Shaping a minibinder for a Vibrio phosphatase-like domain

A greasy patch bordered by charged and polar groups poses a chemical problem: a binder has to cover the carbon without leaving those groups short of partners. Our target, a beta-lactamase hydrolase-like, phosphatase-like domain-containing protein from Vibrio, presents such a site. Every structure and binding outcome here comes from computation, not experiment.

The target sequence: MNITKIAENYSVSPQIAVQDIATIKEMGFDGIVCNRPNGEEQGQPLFDELMLEAANQGIDIVAIPMNGPEVTMPMVEQFNQFMQQHQRVLAFCRTGNRSSIIWKAALAVN

The starting 68-residue minibinder: DDDEYTEDELERAAERFMRNFREYIAERRRRGNGKDDDGRDRAEEEMAERILIAFRAALLASLEERED

Backbone model:
């Protein structure tokens, strides 16, 4: 699992697997953001599968799907709300790039 | 492919973000019955421009990480 630390409270990664969620919890993350829409790639875990395992592990997860690098203010508002509720967040998409982009947008508007 | 964006794509995303933010500000102003003066409008435009510059710079930095 390839995690890139962006800030003390925010890290990004490529696509995660369902079985990665236990490790993410053990590493000390208390929230996950999924920026990847379902159905982008064959074999991609459904968000609901990740959500079920996150619940089993006691870690929060939210979907803020991004179809490209475009960010809107509703996305930023949802993202900020989730970030406010957690101490260490891991976000992912296919490569982590969209997850980095939304963070940069949120930072820019503060 | 879907997370490997060209510089042009990232610049367009930054411009769209700035436009979305400016529309958000304009909508708030219309609900306030248009009592803003030119000085306040100028400050909001300067803030939007700073946001665009910062966002574009951050996006270009992420492109450098991916070009290797």
């Amino acid at each position: 699992m390839n995690i890139t630390k962006i800030a003390e409270n925010y890290s990004v990664s490529p696509q995660i697997a369902v079985q990665d969620i236990a490790t993410i919890k053990e590493m000390g993350f208390d929230g996950i953001v999924c920026n990847r829409p379902n159905g982008e790639e064959q074999g991609q875990p459904l968000f609901d599968e990740l959500m079920l395992e996150a619940a089993n592990q006691g870690i929060d997860i939210v979907a803020i799907p991004m179809n490209g690098p475009e960010v809107t203010m509703p996305m930023v508002e949802q993202f900020n709300q989730f970030m406010q509720q957690h101490q260490r967040v891991l976000a992912f998409c296919r490569t982590g790039n969209r997850s980095s982009i939304i963070w940069k947008a949120a930072l820019a508007v503060n | 492919d879907d997370d490997e964006y060209t510089e042009d794509e990232l610049e367009r995303a930054a411009e769209r973000f700035m436009r979305n933010f400016r529309e958000y500000i304009a909508e708030r102003r219309r609900r306030g019955n248009g009592k803003d003066d030119d000085g306040r409008d100028r400050a909001e435009e300067e803030m939007a421009e700073r946001i665009l510059i910062a966002f574009r710079a951050a996006l270009l930095a992420s492109l450098e990480e991916r070009e290797d």

The binder lays two helices across the target's Pro69, Met73, Ile101 and Val109, while its N-terminal loop reaches the polar rim. Each candidate makes one or more swaps in the parent, the best binder so far.

Q: Might aspartate 2 to proline, with tyrosine 5 to tryptophan, be expected to weaken binding?

A: Yes, poorer binding is expected. The parent's Asp2 pairs with target Arg94 and Arg98, and its Tyr5 rests against target Gly68, Pro69 and Ile101. This candidate cannot be placed reliably, so its contacts offer no explanation.

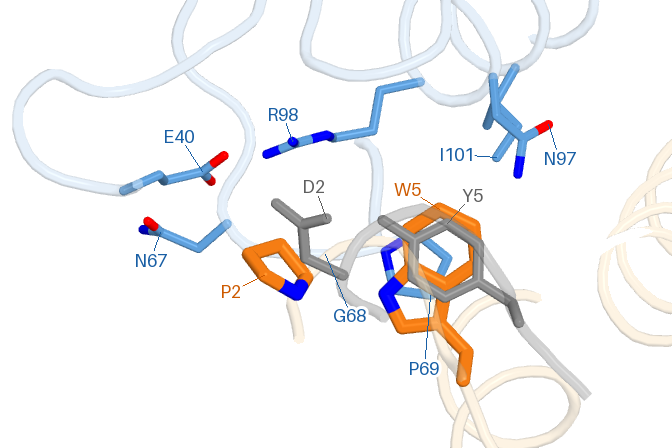
Aspartate 2 to proline and tyrosine 5 to tryptophan, with old side chains gray, new ones orange, and target residues including Glu40, Pro69 and Arg98 blue. Each close-up shows one of several predicted models, with close polar atoms joined by dashes; the description keeps to bonds found in a majority of the models.

Q: Does alanine 54 to arginine improve or worsen predicted binding?

A: It improves it greatly, making this the new parent. Ala54, on the second helix, only grazes target Ala108. Arg54 lies against that residue and hydrogen-bonds to its backbone, probably because a long donor can reach a free carbonyl near the target helix's end. Binder Arg28 also gains a salt bridge to target Glu77.

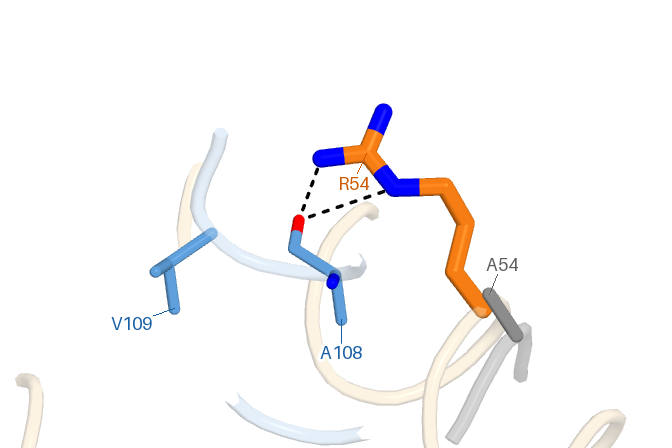
Alanine 54 to arginine, beside target Ala108 and Val109.

Q: Does aspartate 3 to methionine improve the fit?

A: No, predicted binding worsens. From the loop, Asp3 hydrogen-bonds to target Thr95 and Asn97 and forms a salt bridge with Arg98. Uncharged methionine finds no lasting contact, apparently leaving that polar cluster unserved.

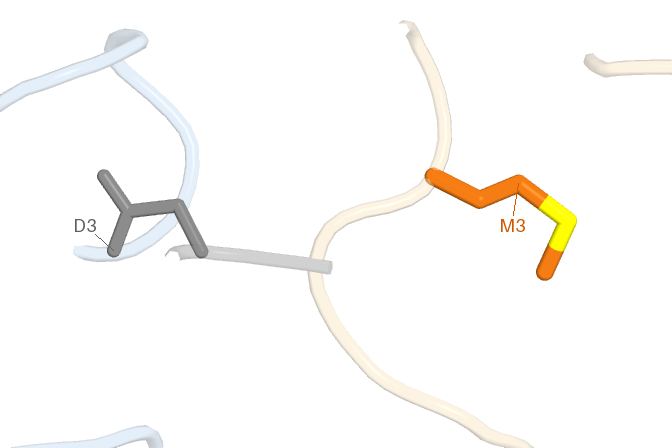
Aspartate 3 to methionine, with the old binder overlaid on the new pose and no target residue near enough to draw.

Q: How should asparagine 20 to serine, with glutamate 27 to arginine, rank against the parent?

A: Above it in predicted binding, so both swaps carry forward. On the first helix, Ser20 keeps asparagine's contact with target Thr72 and its hydrogen bond to the Met73 backbone. Neither side chain at binder position 27 steadily touches the target. Binder Arg16 regains packing against target Glu70, while Arg28 loses its salt bridge. These contacts don't clearly explain the gain.

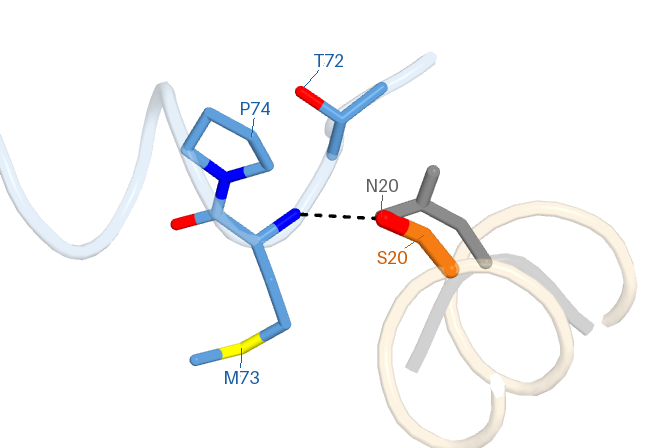
Asparagine 20 to serine, near target Thr72, Met73 and Pro74.

Q: What is the expected outcome of tyrosine 5 to phenylalanine?

A: Binding is likely comparable, so the parent stays. Both rings cover target Gly68, Pro69 and Ile101, and phenylalanine also touches Arg98. The hydroxyl seems dispensable.

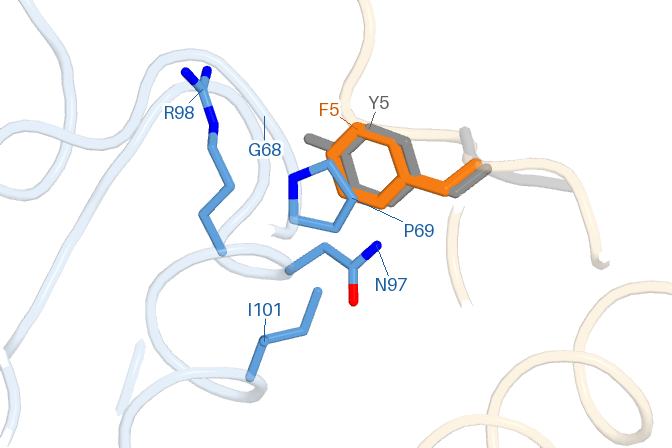
Tyrosine 5 to phenylalanine, among target Gly68, Pro69, Arg98 and Ile101.

Q: Imagine swapping aspartate 3 to leucine and leucine 10 to phenylalanine. How would affinity compare?

A: Predicted affinity is roughly unchanged. Leu3 gives up aspartate's polar contacts, but binder Glu4 now hydrogen-bonds to target Thr95 and Asn97. Phe10 keeps target Pro69 and adds Ile101. Either gain might offset the loss.

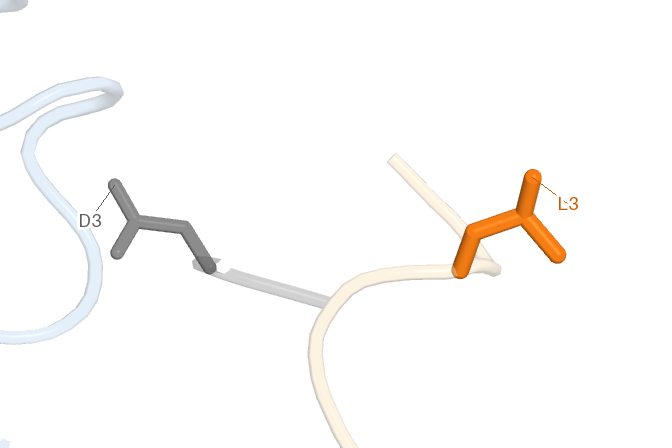
Aspartate 3 to leucine, with the old binder overlaid on the new pose and no target residue within drawing range.

Q: Might isoleucine 51 to valine be expected to weaken binding?

A: No, it should be similar. Both branched side chains meet target Ala108 and Val109 from the second helix, so isoleucine's extra carbon appears to add little.

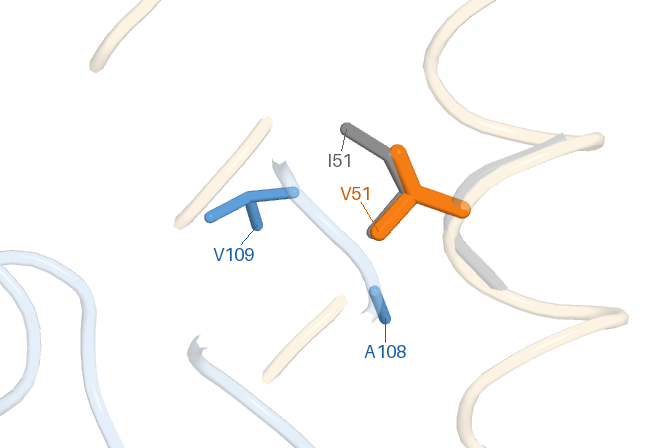
Isoleucine 51 to valine, beside target Ala108 and Val109.

Q: Does arginine 16 to glutamine improve or worsen binding?

A: Neither; the prediction looks neutral. Both lean on target Glu70, suggesting that a positive charge is optional on this part of the first helix.

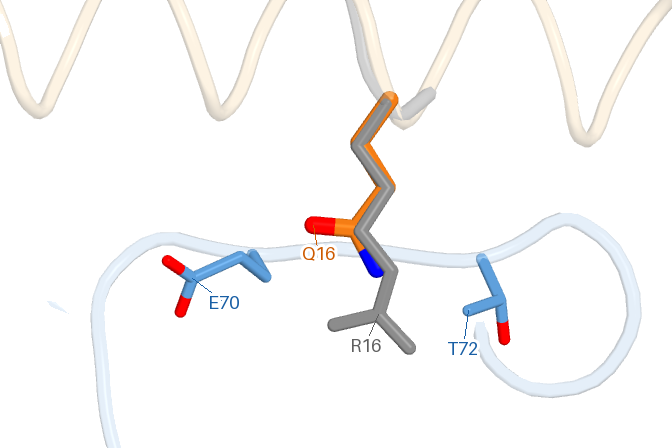
Arginine 16 to glutamine, near target Glu70 and Thr72.

Q: Does leucine 59 to tyrosine make the surfaces more complementary?

A: No, predicted binding is far worse. Both residues touch target Ile101, and binder Arg16 even gains a salt bridge to target Glu70, so the contacts don't explain the drop. A bulky ring with a polar tip may sit badly in this nonpolar spot.

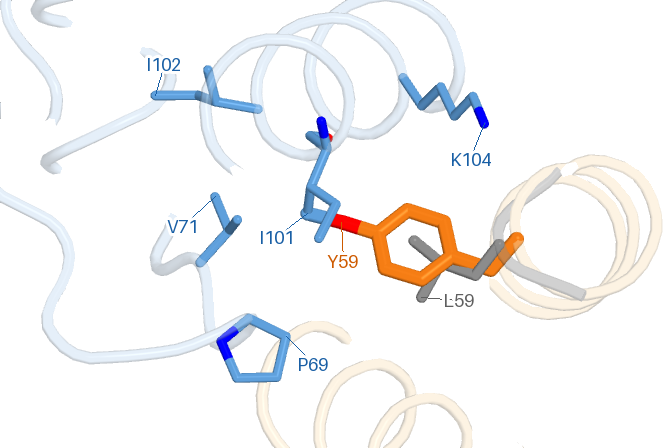
Leucine 59 to tyrosine, among target Pro69, Val71, Ile101 and Lys104.

Q: Where should phenylalanine 55 to methionine rank?

A: Level with the parent in predicted binding. Met55 loses target Ile101 but keeps Lys104 and Ala105. A flexible nonpolar chain seems an adequate stand-in for the ring.

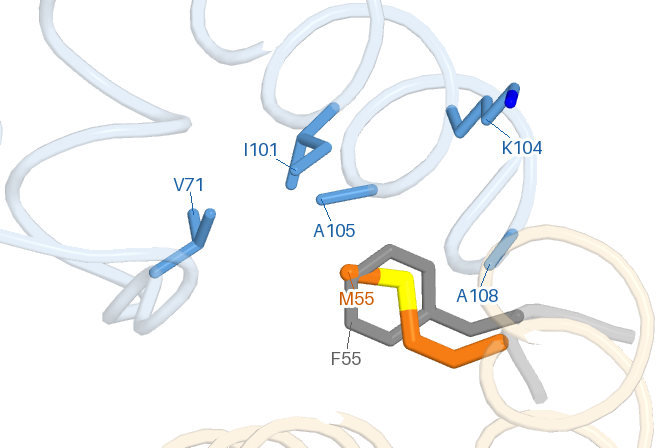
Phenylalanine 55 to methionine, near target Ile101, Lys104 and Ala105.

Q: What should we expect from aspartate 3 to serine plus arginine 54 to glutamate?

A: Binding is likely impaired. Ser3 merely brushes target Thr95 and Asn97, with no salt bridge to Arg98. Glu54 cannot donate arginine's hydrogen bond and hardly reaches target Ala108. Either loss could be responsible.

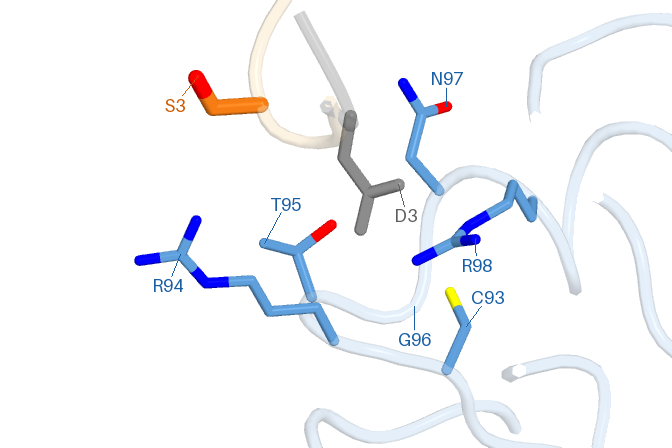
Aspartate 3 to serine, beside target Thr95, Asn97 and Arg98.

Q: Picture the parent with phenylalanine 17 to methionine and isoleucine 51 to serine. How would affinity compare?

A: It is predicted to be lower. Phe17 spans target Val71, Thr72, Met73, Val76, Ala105 and Val109, whereas Met17 retains only Val71 and Thr72. Ser51 trades nonpolar packing for a hydrogen bond to the target's Ala108 backbone, and binder Arg54 loses its hold there. The cost may be shared among these changes.

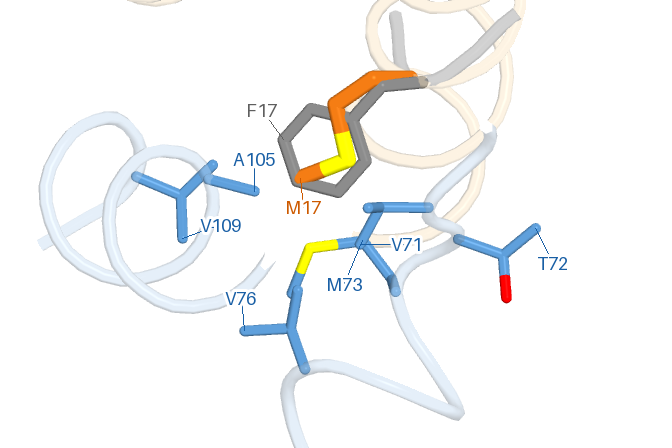
Phenylalanine 17 to methionine, among target Val71, Thr72, Met73 and Val109.

Q: Might aspartate 2 to tryptophan make a poorer binder?

A: No, similar binding is expected. The swap removes a negative charge near target Glu40, but Trp2 only skims target Arg94 and Thr95, and binder Asp3 loses its bond to the Thr95 backbone. Small effects may cancel.

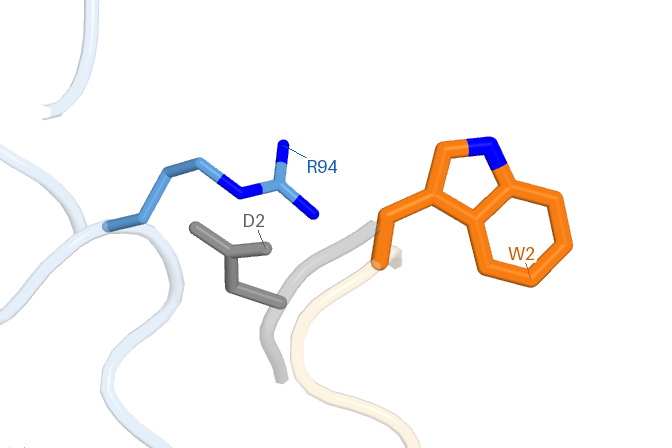
Aspartate 2 to tryptophan near target Arg94, with the old binder overlaid on the new pose.

Q: Do leucine 10 to tyrosine and alanine 58 to isoleucine improve or worsen binding?

A: They are predicted to worsen it. Tyr10 keeps target Pro69, adding Ile101 and a hydrogen bond to Asn97. Ile58, like alanine, touches target Lys104. Yet binder Phe55 loses target Ile101, so the added bulk may disturb neighboring packing.

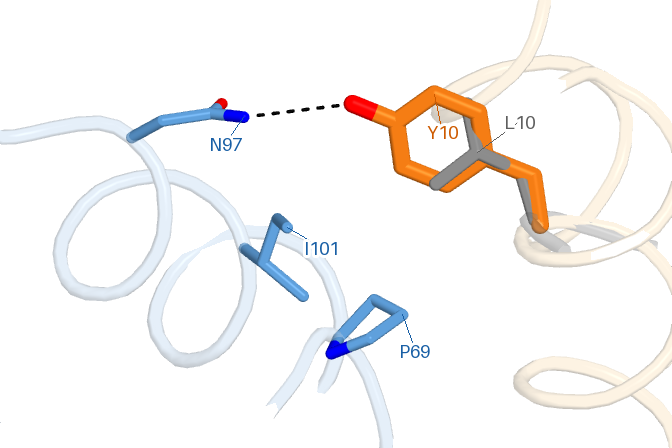
Leucine 10 to tyrosine, near target Pro69, Asn97 and Ile101.

Q: Do alanine 13 to leucine, alanine 58 to serine and leucine 59 to alanine improve the fit?

A: No, predicted binding falls sharply. In the parent, Ala13 meets target Pro69 and Glu70, while Ala58 and Leu59 meet target Lys104 and Ile101, respectively. Crowding at position 13 or a cavity at 59 is plausible, but there is no trustworthy complex to inspect.

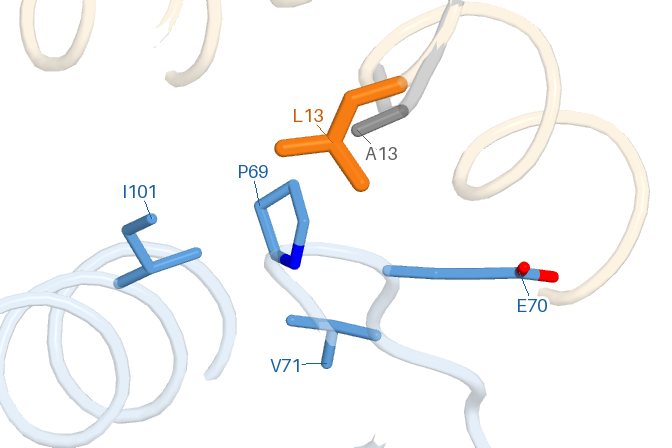
Alanine 13 to leucine, among target Pro69, Glu70, Val71 and Ile101.

Q: How should tyrosine 5 to alanine, with serine 20 to alanine, rank?

A: Far below the parent in predicted binding. The swaps remove the ring covering target Gly68, Pro69 and Ile101 and the hydroxyl beside the target's Met73 backbone. Either could matter, and the candidate's placement is too uncertain to say more.

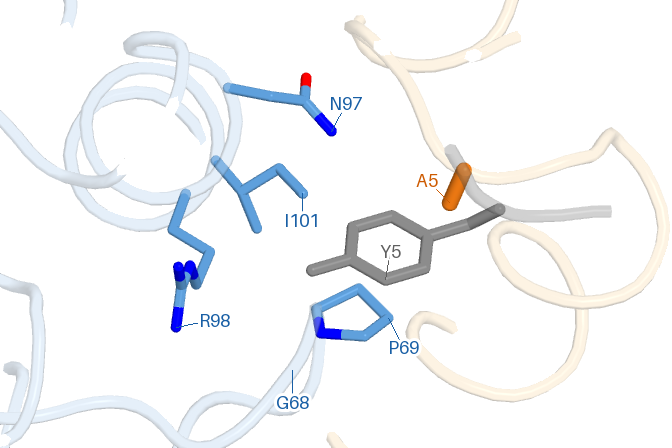
Tyrosine 5 to alanine, beside target Gly68, Pro69 and Ile101.

Q: What is the expected outcome of aspartate 2 to histidine, phenylalanine 17 to leucine and phenylalanine 21 to tyrosine?

A: Binding is likely improved, and all three swaps are kept. His2 makes no stable contact but removes a like charge near target Glu40. Leu17 holds target Thr72, Ala105 and Val109 while releasing Val71, Met73 and Val76. Tyr21 stays against target Met73. Reduced repulsion might help, though tryptophan also removes that charge with no net gain, and no single swap can take the credit.

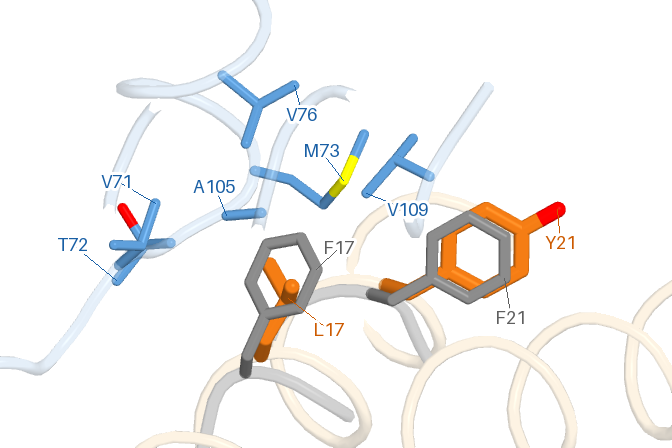
Phenylalanine 17 to leucine and phenylalanine 21 to tyrosine, near target Thr72, Met73, Ala105 and Val109.

That candidate is the best overall, with a confidently modelled interface and far better predicted binding than the start. It carries His2, Leu17, Ser20, Tyr21, Arg27 and Arg54.

Its sequence: DHDEYTEDELERAAERLMRSYREYIARRRRRGNGKDDDGRDRAEEEMAERILIRFRAALLASLEERED

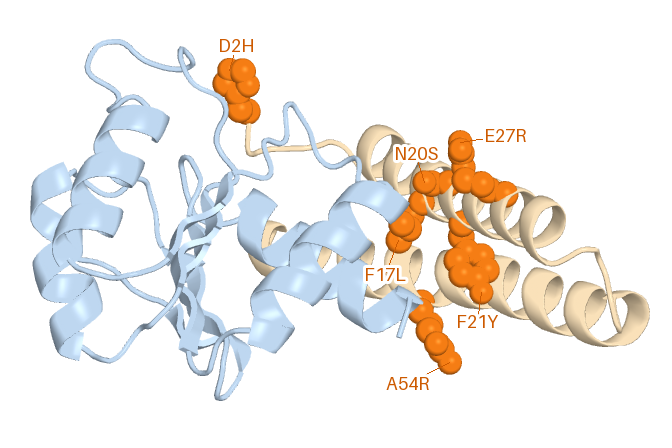
The whole final complex, with the target pale blue, the binder pale orange and side chains that differ from the start as orange spheres.

For this target, the predictions favor a nonpolar center with polar anchors at its edges. The clearest single gain is arginine at binder position 54, reaching the target's Ala108 backbone. At the other edge, target Thr95, Asn97 and Arg98 suit an acidic side chain, normally binder Asp3, although Glu4 may partly substitute. Binder position 20 supplies a hydrogen bond to the target's Met73 backbone through serine or asparagine.

Between the anchors, the favored binders have tyrosine or phenylalanine at 5, leucine or phenylalanine at 17, an aromatic ring at 21, isoleucine or valine at 51, and phenylalanine or methionine at 55. They keep leucine at 59 and alanine at 13 and 58, though those alanines are only varied alongside other swaps. The predictions argue against tyrosine at 59, leaving the polar rim without a partner, and combinations that strip away nonpolar packing or pile up bulk around target Ile101 and Lys104.